Designing a minibinder for an Acinetobacter barstar-domain protein

A tyrosine, the second of a back-to-back pair, sits in a loop of the target, with a broad aromatic ring and a hydroxyl that can give or take a hydrogen bond. It belongs to a barstar (barnase inhibitor) domain-containing protein from Acinetobacter, paired here with an 81-residue minibinder.

Target sequence: MPLLHDFVLLNKNEFSYDDCCELVGKVSYDVSIHDDLIVYFNDFLKWIPTYNPSLKVWHTGLNYYGVTVIDGDGAKEAFQLFSSLVNVLKLSPKVLTLTGAYTFVHAYDDVIDPNENVDRILRETAGYEKIIMQKSDVIGQFKILAELMQKIIHSNNSLYVLHLGI

Starting binder: SQEERARFRQLIRAMVETDDLDELKELFEAIMDEIDKEDFLEPGMSREESKRKVRNRFYFLYRALRAGRRPLGKQRFRFRP

Structure prediction before any mutation:
Amino acid sequence: MPLLHDFVLLNKNEFSYDDCCELVGKVSYDVSIHDDLIVYFNDFLKWIPTYNPSLKVWHTGLNYYGVTVIDGDGAKEAFQLFSSLVNVLKLSPKVLTLTGAYTFVHAYDDVIDPNENVDRILRETAGYEKIIMQKSDVIGQFKILAELMQKIIHSNNSLYVLHLGI
Amino acid sequence: SQEERARFRQLIRAMVETDDLDELKELFEAIMDEIDKEDFLEPGMSREESKRKVRNRFYFLYRALRAGRRPLGKQRFRFRP
Repeated sequence: MPLLHDFVLLNKNEFSYDDCCELVGKVSYDVSIHDDLIVYFNDFLKWIPTYNPSLKVWHTGLNYYGVTVIDGDGAKEAFQLFSSLVNVLKLSPKVLTLTGAYTFVHAYDDVIDPNENVDRILRETAGYEKIIMQKSDVIGQFKILAELMQKIIHSNNSLYVLHLGI
Repeated sequence: SQEERARFRQLIRAMVETDDLDELKELFEAIMDEIDKEDFLEPGMSREESKRKVRNRFYFLYRALRAGRRPLGKQRFRFRP
């Protein structure tokens, strides 16, 4: 199973912000986004106003290891962002290639040896990840996200999106 | 399935939140076993890619705990070059 972030549109009357954390594994998600894309676009995603229901604080951006609410306070910014990303991605070739994080690219199955210097192993095996995806799949996913944000905007404050991190 | 994804997410969260090296290793192995059980669902979402990402996360957490630092599983710090 790949590492995915899940998004689902919910009604405040059915699932309050206090109750939404209990939905993990209990609802069908509207769209799932590959973690590489969430990480790659994180500097833009950080501009979206969001709510952390676990900590009960308003913030910006997604909770990578947690749950995030995007409601009417952030949906306009999110809509503009995802719509703009769709337009940018239309410029790419059919096979989308992005440069990912600098990390262990050729890590071995072996557990870290106490006598081995992990920093030396990183230097010998590290590199930039290559993100390779079908353009049409990524655009389709961001279009669904934009549609969900539009539904929030038009909902008279009754709908929100729940994001589930990895 | 939704249940399998929920279990996988629970294991990942537990791995990033633990402060115990032995529990970290146990959770890493459990996550690797879950990846091996999964049918591959989508092009570009390989079992090998999933394992590599989890292994890279494990190495980061392992290094942090070995150095006596608290893990950053609550998104206080994002690992990007």

Every effect described here rests on a computed assessment of a predicted interface, so neither structures nor outcomes are measurements. Each variant is made from, and compared with, the best binder so far, called the template.

Variant 1. Tyr59→Phe, in the binder's third helix, is computed to be neutral. The edit removes a hydroxyl and keeps the ring. Neither version can be placed reliably on the target, so there are no contacts to interpret, and the starting design remains the template.

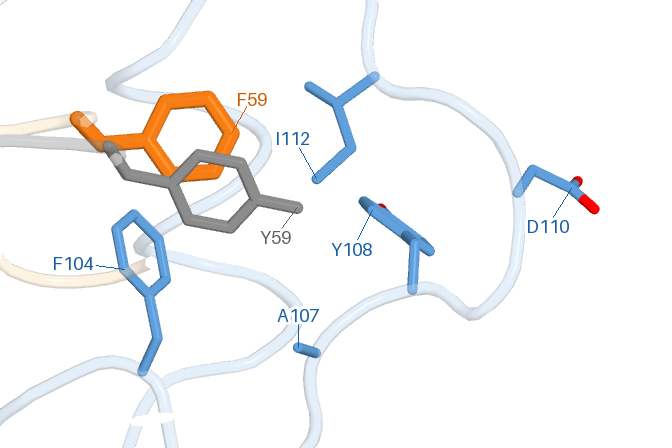
Tyr59→Phe near target Phe104, Tyr108 and Ile112, with the old side chain gray, the new one orange and target residues blue. Here and below, any dashes link polar atoms that lie close in one sampled model; the discussion ignores those that don't recur across predictions.

Variant 2. Arg55→Glu, one turn earlier in that helix, is computed to be unfavorable and is dropped. A positive side chain becomes a negative one, but with the binder's placement still uncertain, no particular contact can explain the loss.

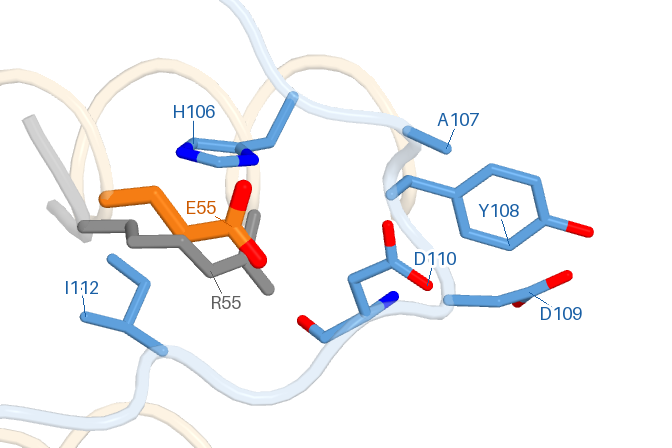
Arg55→Glu beside target His106, Tyr108, Asp109 and Asp110.

Variant 3. Together, the loop edits Lys74→Asn and Arg76→Pro are computed to be favorable. The binder now has a credible position, with Pro76 resting against target Val39, Asn42 and Tyr64, while Asn74 only grazes target His59, Leu62, Asn63 and Tyr64. Proline's compact ring may suit that patch and stiffen the loop, but neither edit is tested alone. Both enter the template.

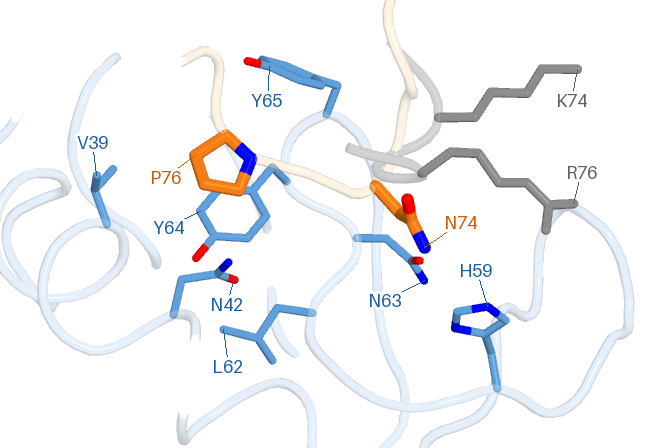
Lys74→Asn and Arg76→Pro near target Val39, Asn42, His59 and Tyr64, with the old binder laid onto the new pose.

Variant 4. For Ser50→Thr, in the third helix, the computed effect is neutral. Serine brushes target Met1, and threonine finds no lasting partner, which suggests a position on the fringe of the interface. Binder Ile12 gains contact with target Tyr65 without evident benefit. The template keeps serine.

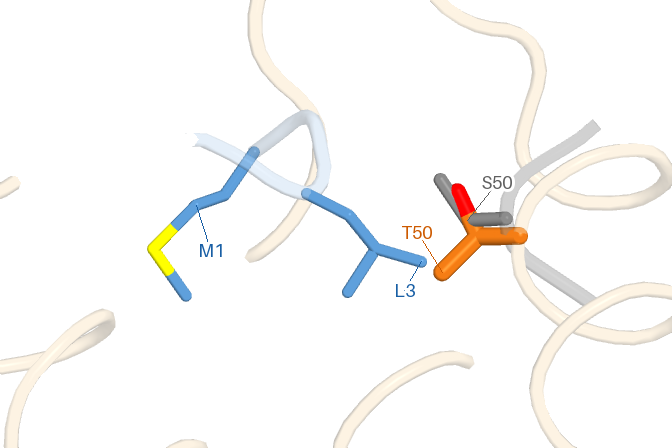
Ser50→Thr with target Met1 and Leu3.

Variant 5. Phe79→Leu, in the binder's closing loop, is also computed to be neutral. Either side chain lies against target Tyr102, Thr103, Phe104 and Leu122, so an aromatic ring seems optional here. Leu79 adds a backbone-to-backbone hydrogen bond with target Tyr102, and binder Arg52 bonds to the backbone of target Phe104, yet there is no net gain. Phenylalanine stays.

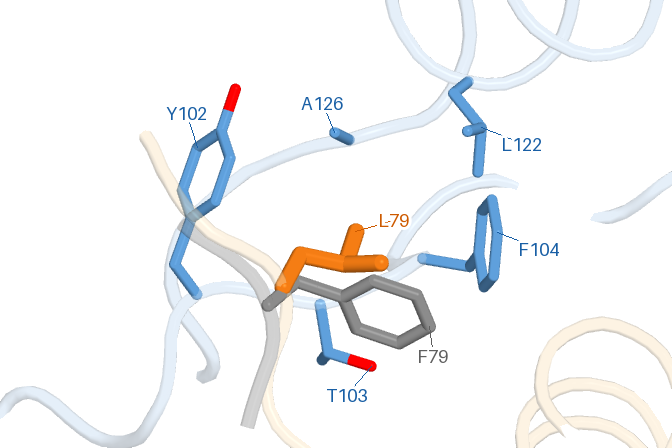
Phe79→Leu among target Tyr102, Thr103, Phe104 and Leu122.

Variant 6. The nearby loop edit Phe77→Tyr makes little computed difference. Both rings lean on target Tyr65, and the added hydroxyl gains no hydrogen bond with the target. Binder Gln75 loses its hydrogen bond to target Asn42 at no apparent cost. The template is unchanged.

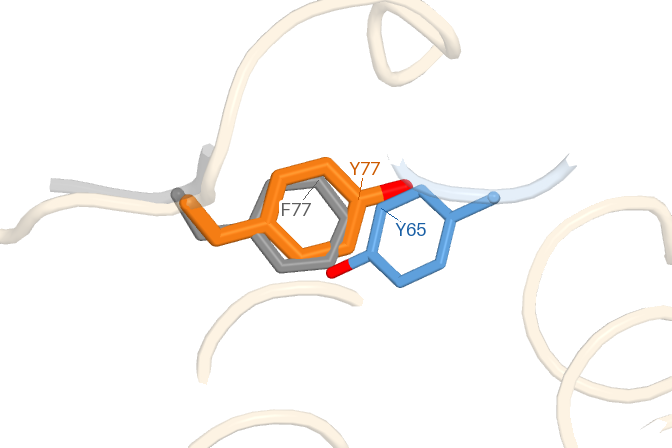
Phe77→Tyr next to target Tyr65.

Variant 7. Asn56→Phe, in the third helix, is computed to be favorable and joins the template. Asparagine hydrogen-bonds to target Thr103 and the backbone of Phe104. Phenylalanine gives up those bonds and lies against both strand residues, suggesting that broad nonpolar coverage is worth more here. The surroundings shift too: binder Arg52 now bonds to the target's Phe104 backbone, and binder Ile12 meets target Tyr65. The gain comes despite binder Glu49 nearing the like-charged target Glu129 and binder Gln2 leaving target Gly25.

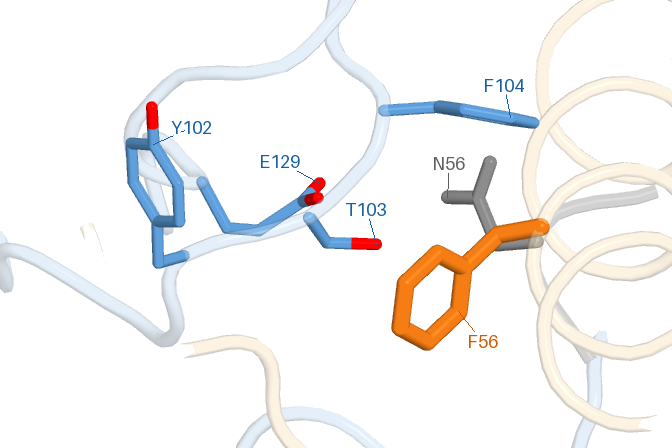
Asn56→Phe with target Tyr102, Thr103, Phe104 and Glu129.

Variant 8. The pairing of Met45→Lys and Gly73→Asn, both in loops, is computed to be unfavorable. Lys45 stays against target His34 and trades methionine's contact with target Pro2 for salt bridges to Asp36 and Glu129. Asn73 keeps glycine's backbone hydrogen bond with target Tyr65 and adds packing there. Among other shifts, binder Arg52 loses its salt bridge to Glu129, so the new lysine may be competing for an acid already in use. The blame cannot be divided, and neither edit is kept.

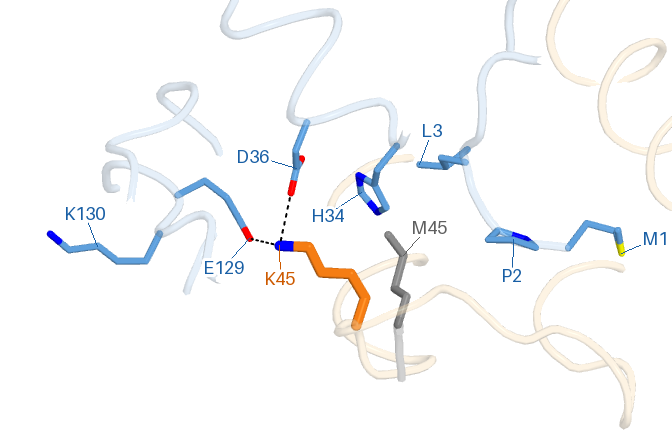
Met45→Lys near target Pro2, His34, Asp36 and Glu129.

Variant 9. Arg80→Asp, near the binder's C-terminus, comes out neutral in the computation. Either residue merely skims target Tyr102, which may be why reversing the charge matters so little. Some contacts lapse elsewhere, including that of binder Tyr59 with target Tyr108. The template retains arginine.

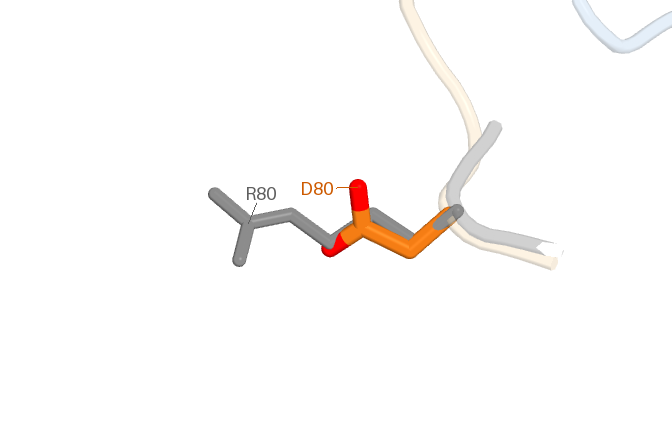
Arg80→Asp, with no target residue close enough to be drawn.

Variant 10. The loop edit Gly73→Leu is computed to be favorable. The backbone hydrogen bond with target Tyr65 survives, and leucine adds a nonpolar side chain against that tyrosine. Binder Arg57 also closes in on it, while binder Glu42 and Gln75 lose contacts with target Met1 and Asn42, respectively. Better coverage of the ring is a plausible cause. Asparagine reaches it too in variant 8, but is polar and comes with a second edit. Leu73 is carried forward.

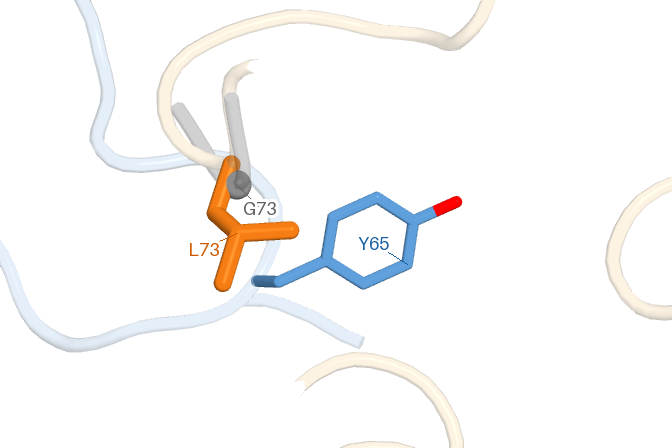
Gly73→Leu beside target Tyr65.

Variant 11. Back in the third helix, Phe56→Leu is computed to be strongly unfavorable. Leucine still touches target Phe104 but no longer reaches Thr103. Binder Arg52 also stops packing against Phe104, and binder Arg13 loses hydrogen bonds to the backbones of target Gly66 and Gly165. Since phenylalanine beats both asparagine and leucine, its size and flat shape probably matter, beyond simply being nonpolar. Phe56 stays.

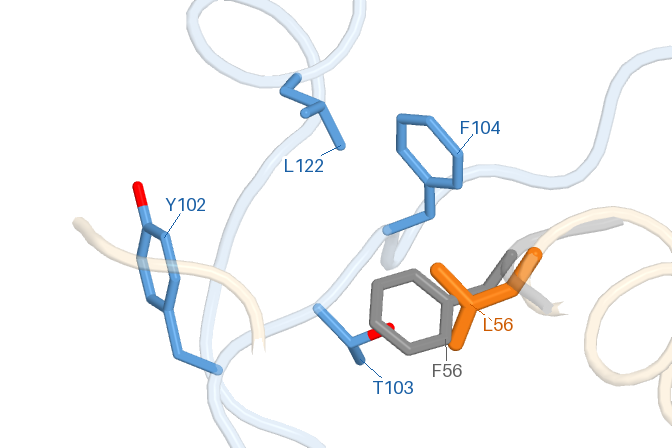
Phe56→Leu with target Tyr102, Thr103, Phe104 and Leu122.

Variant 12. With Lys53→Asn, in the same helix, the computed effect is strongly unfavorable. Lysine runs along target Leu3 and forms salt bridges with Asp36 and Glu129. The shorter, uncharged asparagine loses the bridges and scarcely reaches Leu3, so this acidic patch appears to need both length and positive charge. Binder Arg13 again lets go of target Gly66 and Gly165. The edit is discarded.

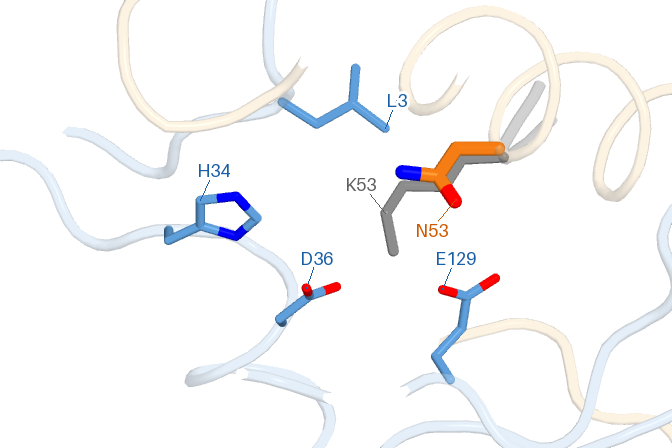
Lys53→Asn among target Leu3, His34, Asp36 and Glu129.

Variant 13. Glu38→Phe, in a binder loop, is computed to be neutral and is not adopted. Glutamate has no consistent partner, whereas phenylalanine settles against target Met1 and Pro2, perhaps too mobile a chain end to reward packing. Binder Arg13 loses the same hydrogen bonds as in variants 11 and 12, which suggests that their loss alone does not explain those large setbacks.

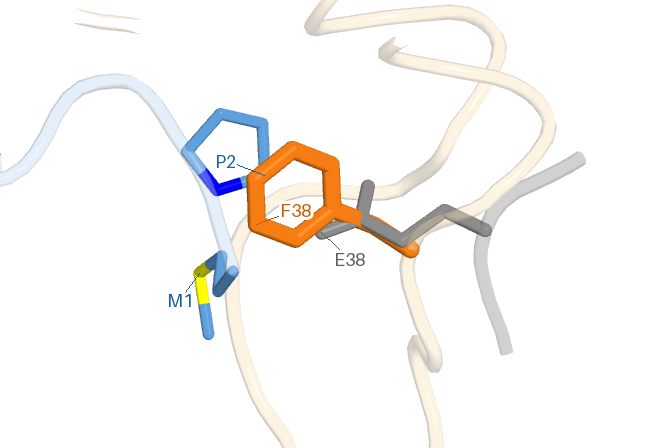
Glu38→Phe next to target Met1 and Pro2.

Variant 14. Combining Arg9→Met in the first helix with Glu38→Ile in the loop is computed to be strongly unfavorable. The binder no longer has a dependable position on the target. In the template, Arg9 forms a salt bridge with target Asp6, hydrogen-bonds to the backbones of Leu4 and Gly165, and rests on Leu164. Methionine cannot replace those polar links. Because position 38 tolerates phenylalanine, losing Arg9 is the likelier cause, though it is not tested alone. Both edits are dropped.

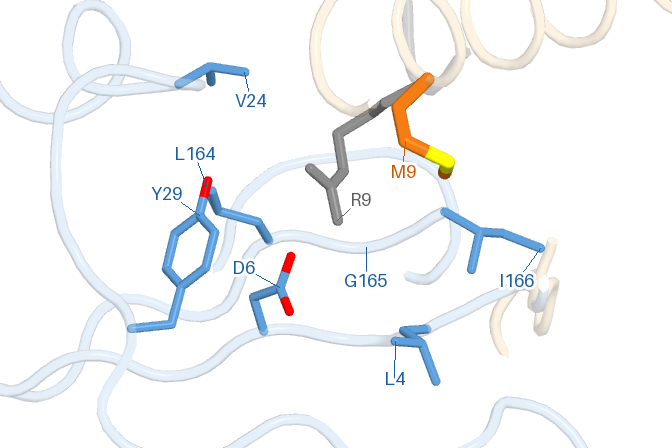
Arg9→Met near target Leu4, Asp6, Leu164 and Gly165, with the variant laid onto the earlier design's pose.

Variant 15. Arg52→Lys, in the third helix, is computed to be unfavorable. Lysine preserves the salt bridge with target Glu129 and the packing against Phe104 and Val105, but misses the hydrogen bond to the Phe104 backbone. Arginine's branched tip can serve an acid and a backbone carbonyl at once, which probably explains why charge alone falls short. The template keeps Arg52.

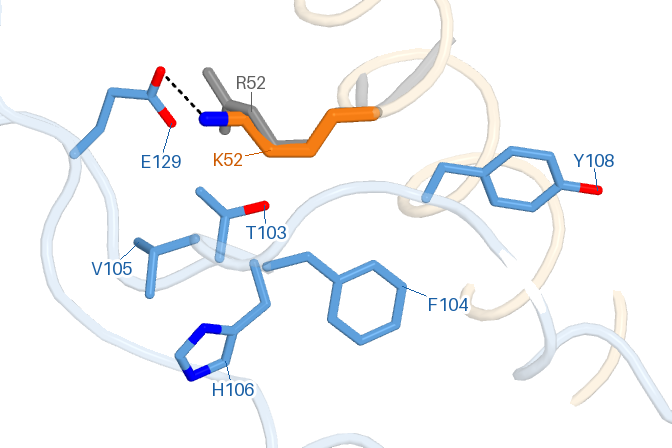
Arg52→Lys with target Phe104, Val105 and Glu129.

Variant 16. At the start of the first helix, Gln2→Val is computed to be favorable. Glutamine's hydrogen bond to the backbone of target Val27 gives way to valine nestling against Gly25 and Tyr29. Binder Arg5 gains contact with target Leu4, while binder Phe8 leaves target Leu3 and binder Arg13 loses its bond to target Gly165. A compact nonpolar group may fit this target loop better than a flexible amide. Val2 enters the template.

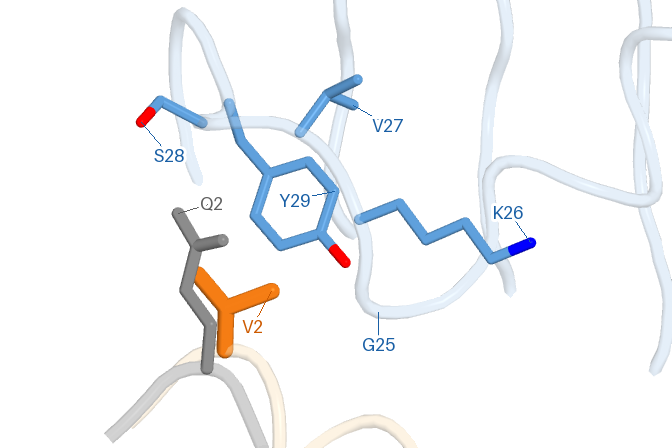
Gln2→Val beside target Gly25, Val27 and Tyr29.

Variant 17. Gln75→Glu, in the closing loop, is computed to be unfavorable. Glutamine only brushes target Asn42, Lys46, Tyr64 and Tyr65, whereas glutamate forms a salt bridge with Lys46. However, binder Arg78 loses its bridge to target Asp43, even as it escapes the like charge of Lys46, and binder Glu38 loses a hydrogen bond to the backbone of target Met1. The new pairing may displace more than it supplies. Glutamine stays.

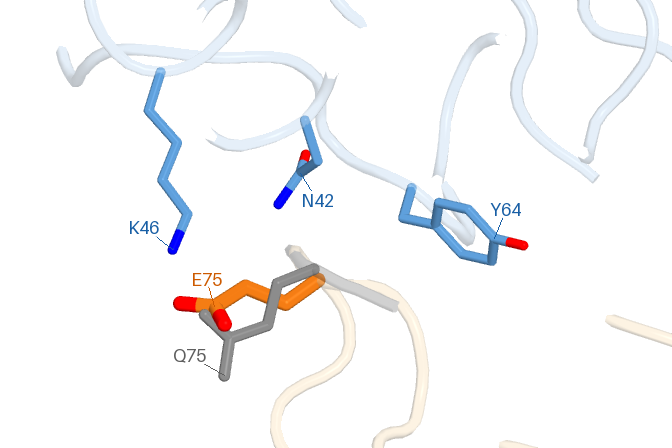
Gln75→Glu with target Asn42, Lys46 and Tyr64.

The best design overall is variant 16, which carries Gln2→Val, Asn56→Phe, Gly73→Leu, Lys74→Asn and Arg76→Pro. It is computed to be far more favorable than the start, and its interface is predicted with confidence.

Final binder: SVEERARFRQLIRAMVETDDLDELKELFEAIMDEIDKEDFLEPGMSREESKRKVRFRFYFLYRALRAGRRPLLNQPFRFRP

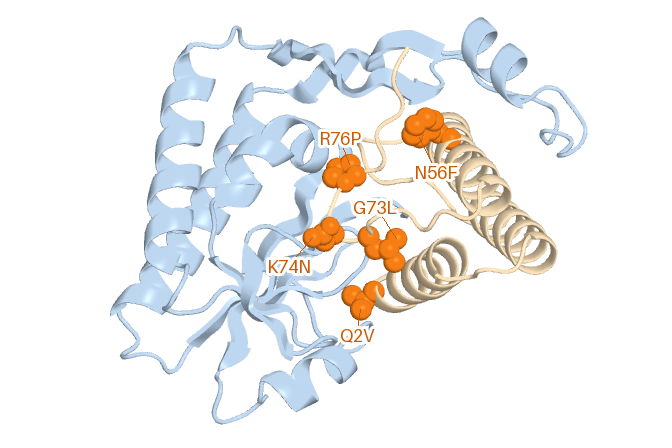
The whole final complex, with the target pale blue, the binder pale orange and side chains that differ from the start as orange spheres.

What does this target want from a binder? The predictions favor well-fitted nonpolar side chains: a large aromatic at binder position 56 against target Thr103 and Phe104, leucine at 73 against target Tyr65, and valine at 2 against target Gly25 and Tyr29. They also favor binder Asn74 and Pro76 as a pair, with the proline against target Val39, Asn42 and Tyr64.

Long, positive side chains appear to carry the polar part of the interface. Binder Lys53 serves target Asp36 and Glu129, and binder Arg52 links target Glu129 to the Phe104 backbone. On less direct evidence, binder Arg9 anchors target Asp6 and the backbone nearby.

The predictions argue against shrinking Phe56, removing the charge and reach of Lys53, or treating lysine as a substitute for Arg52. They also discourage new salt bridges that come at the expense of existing ones. Extra contact with the target's N-terminal tip, and the edits tried at binder positions 50, 77, 79 and 80, bring no computed advantage.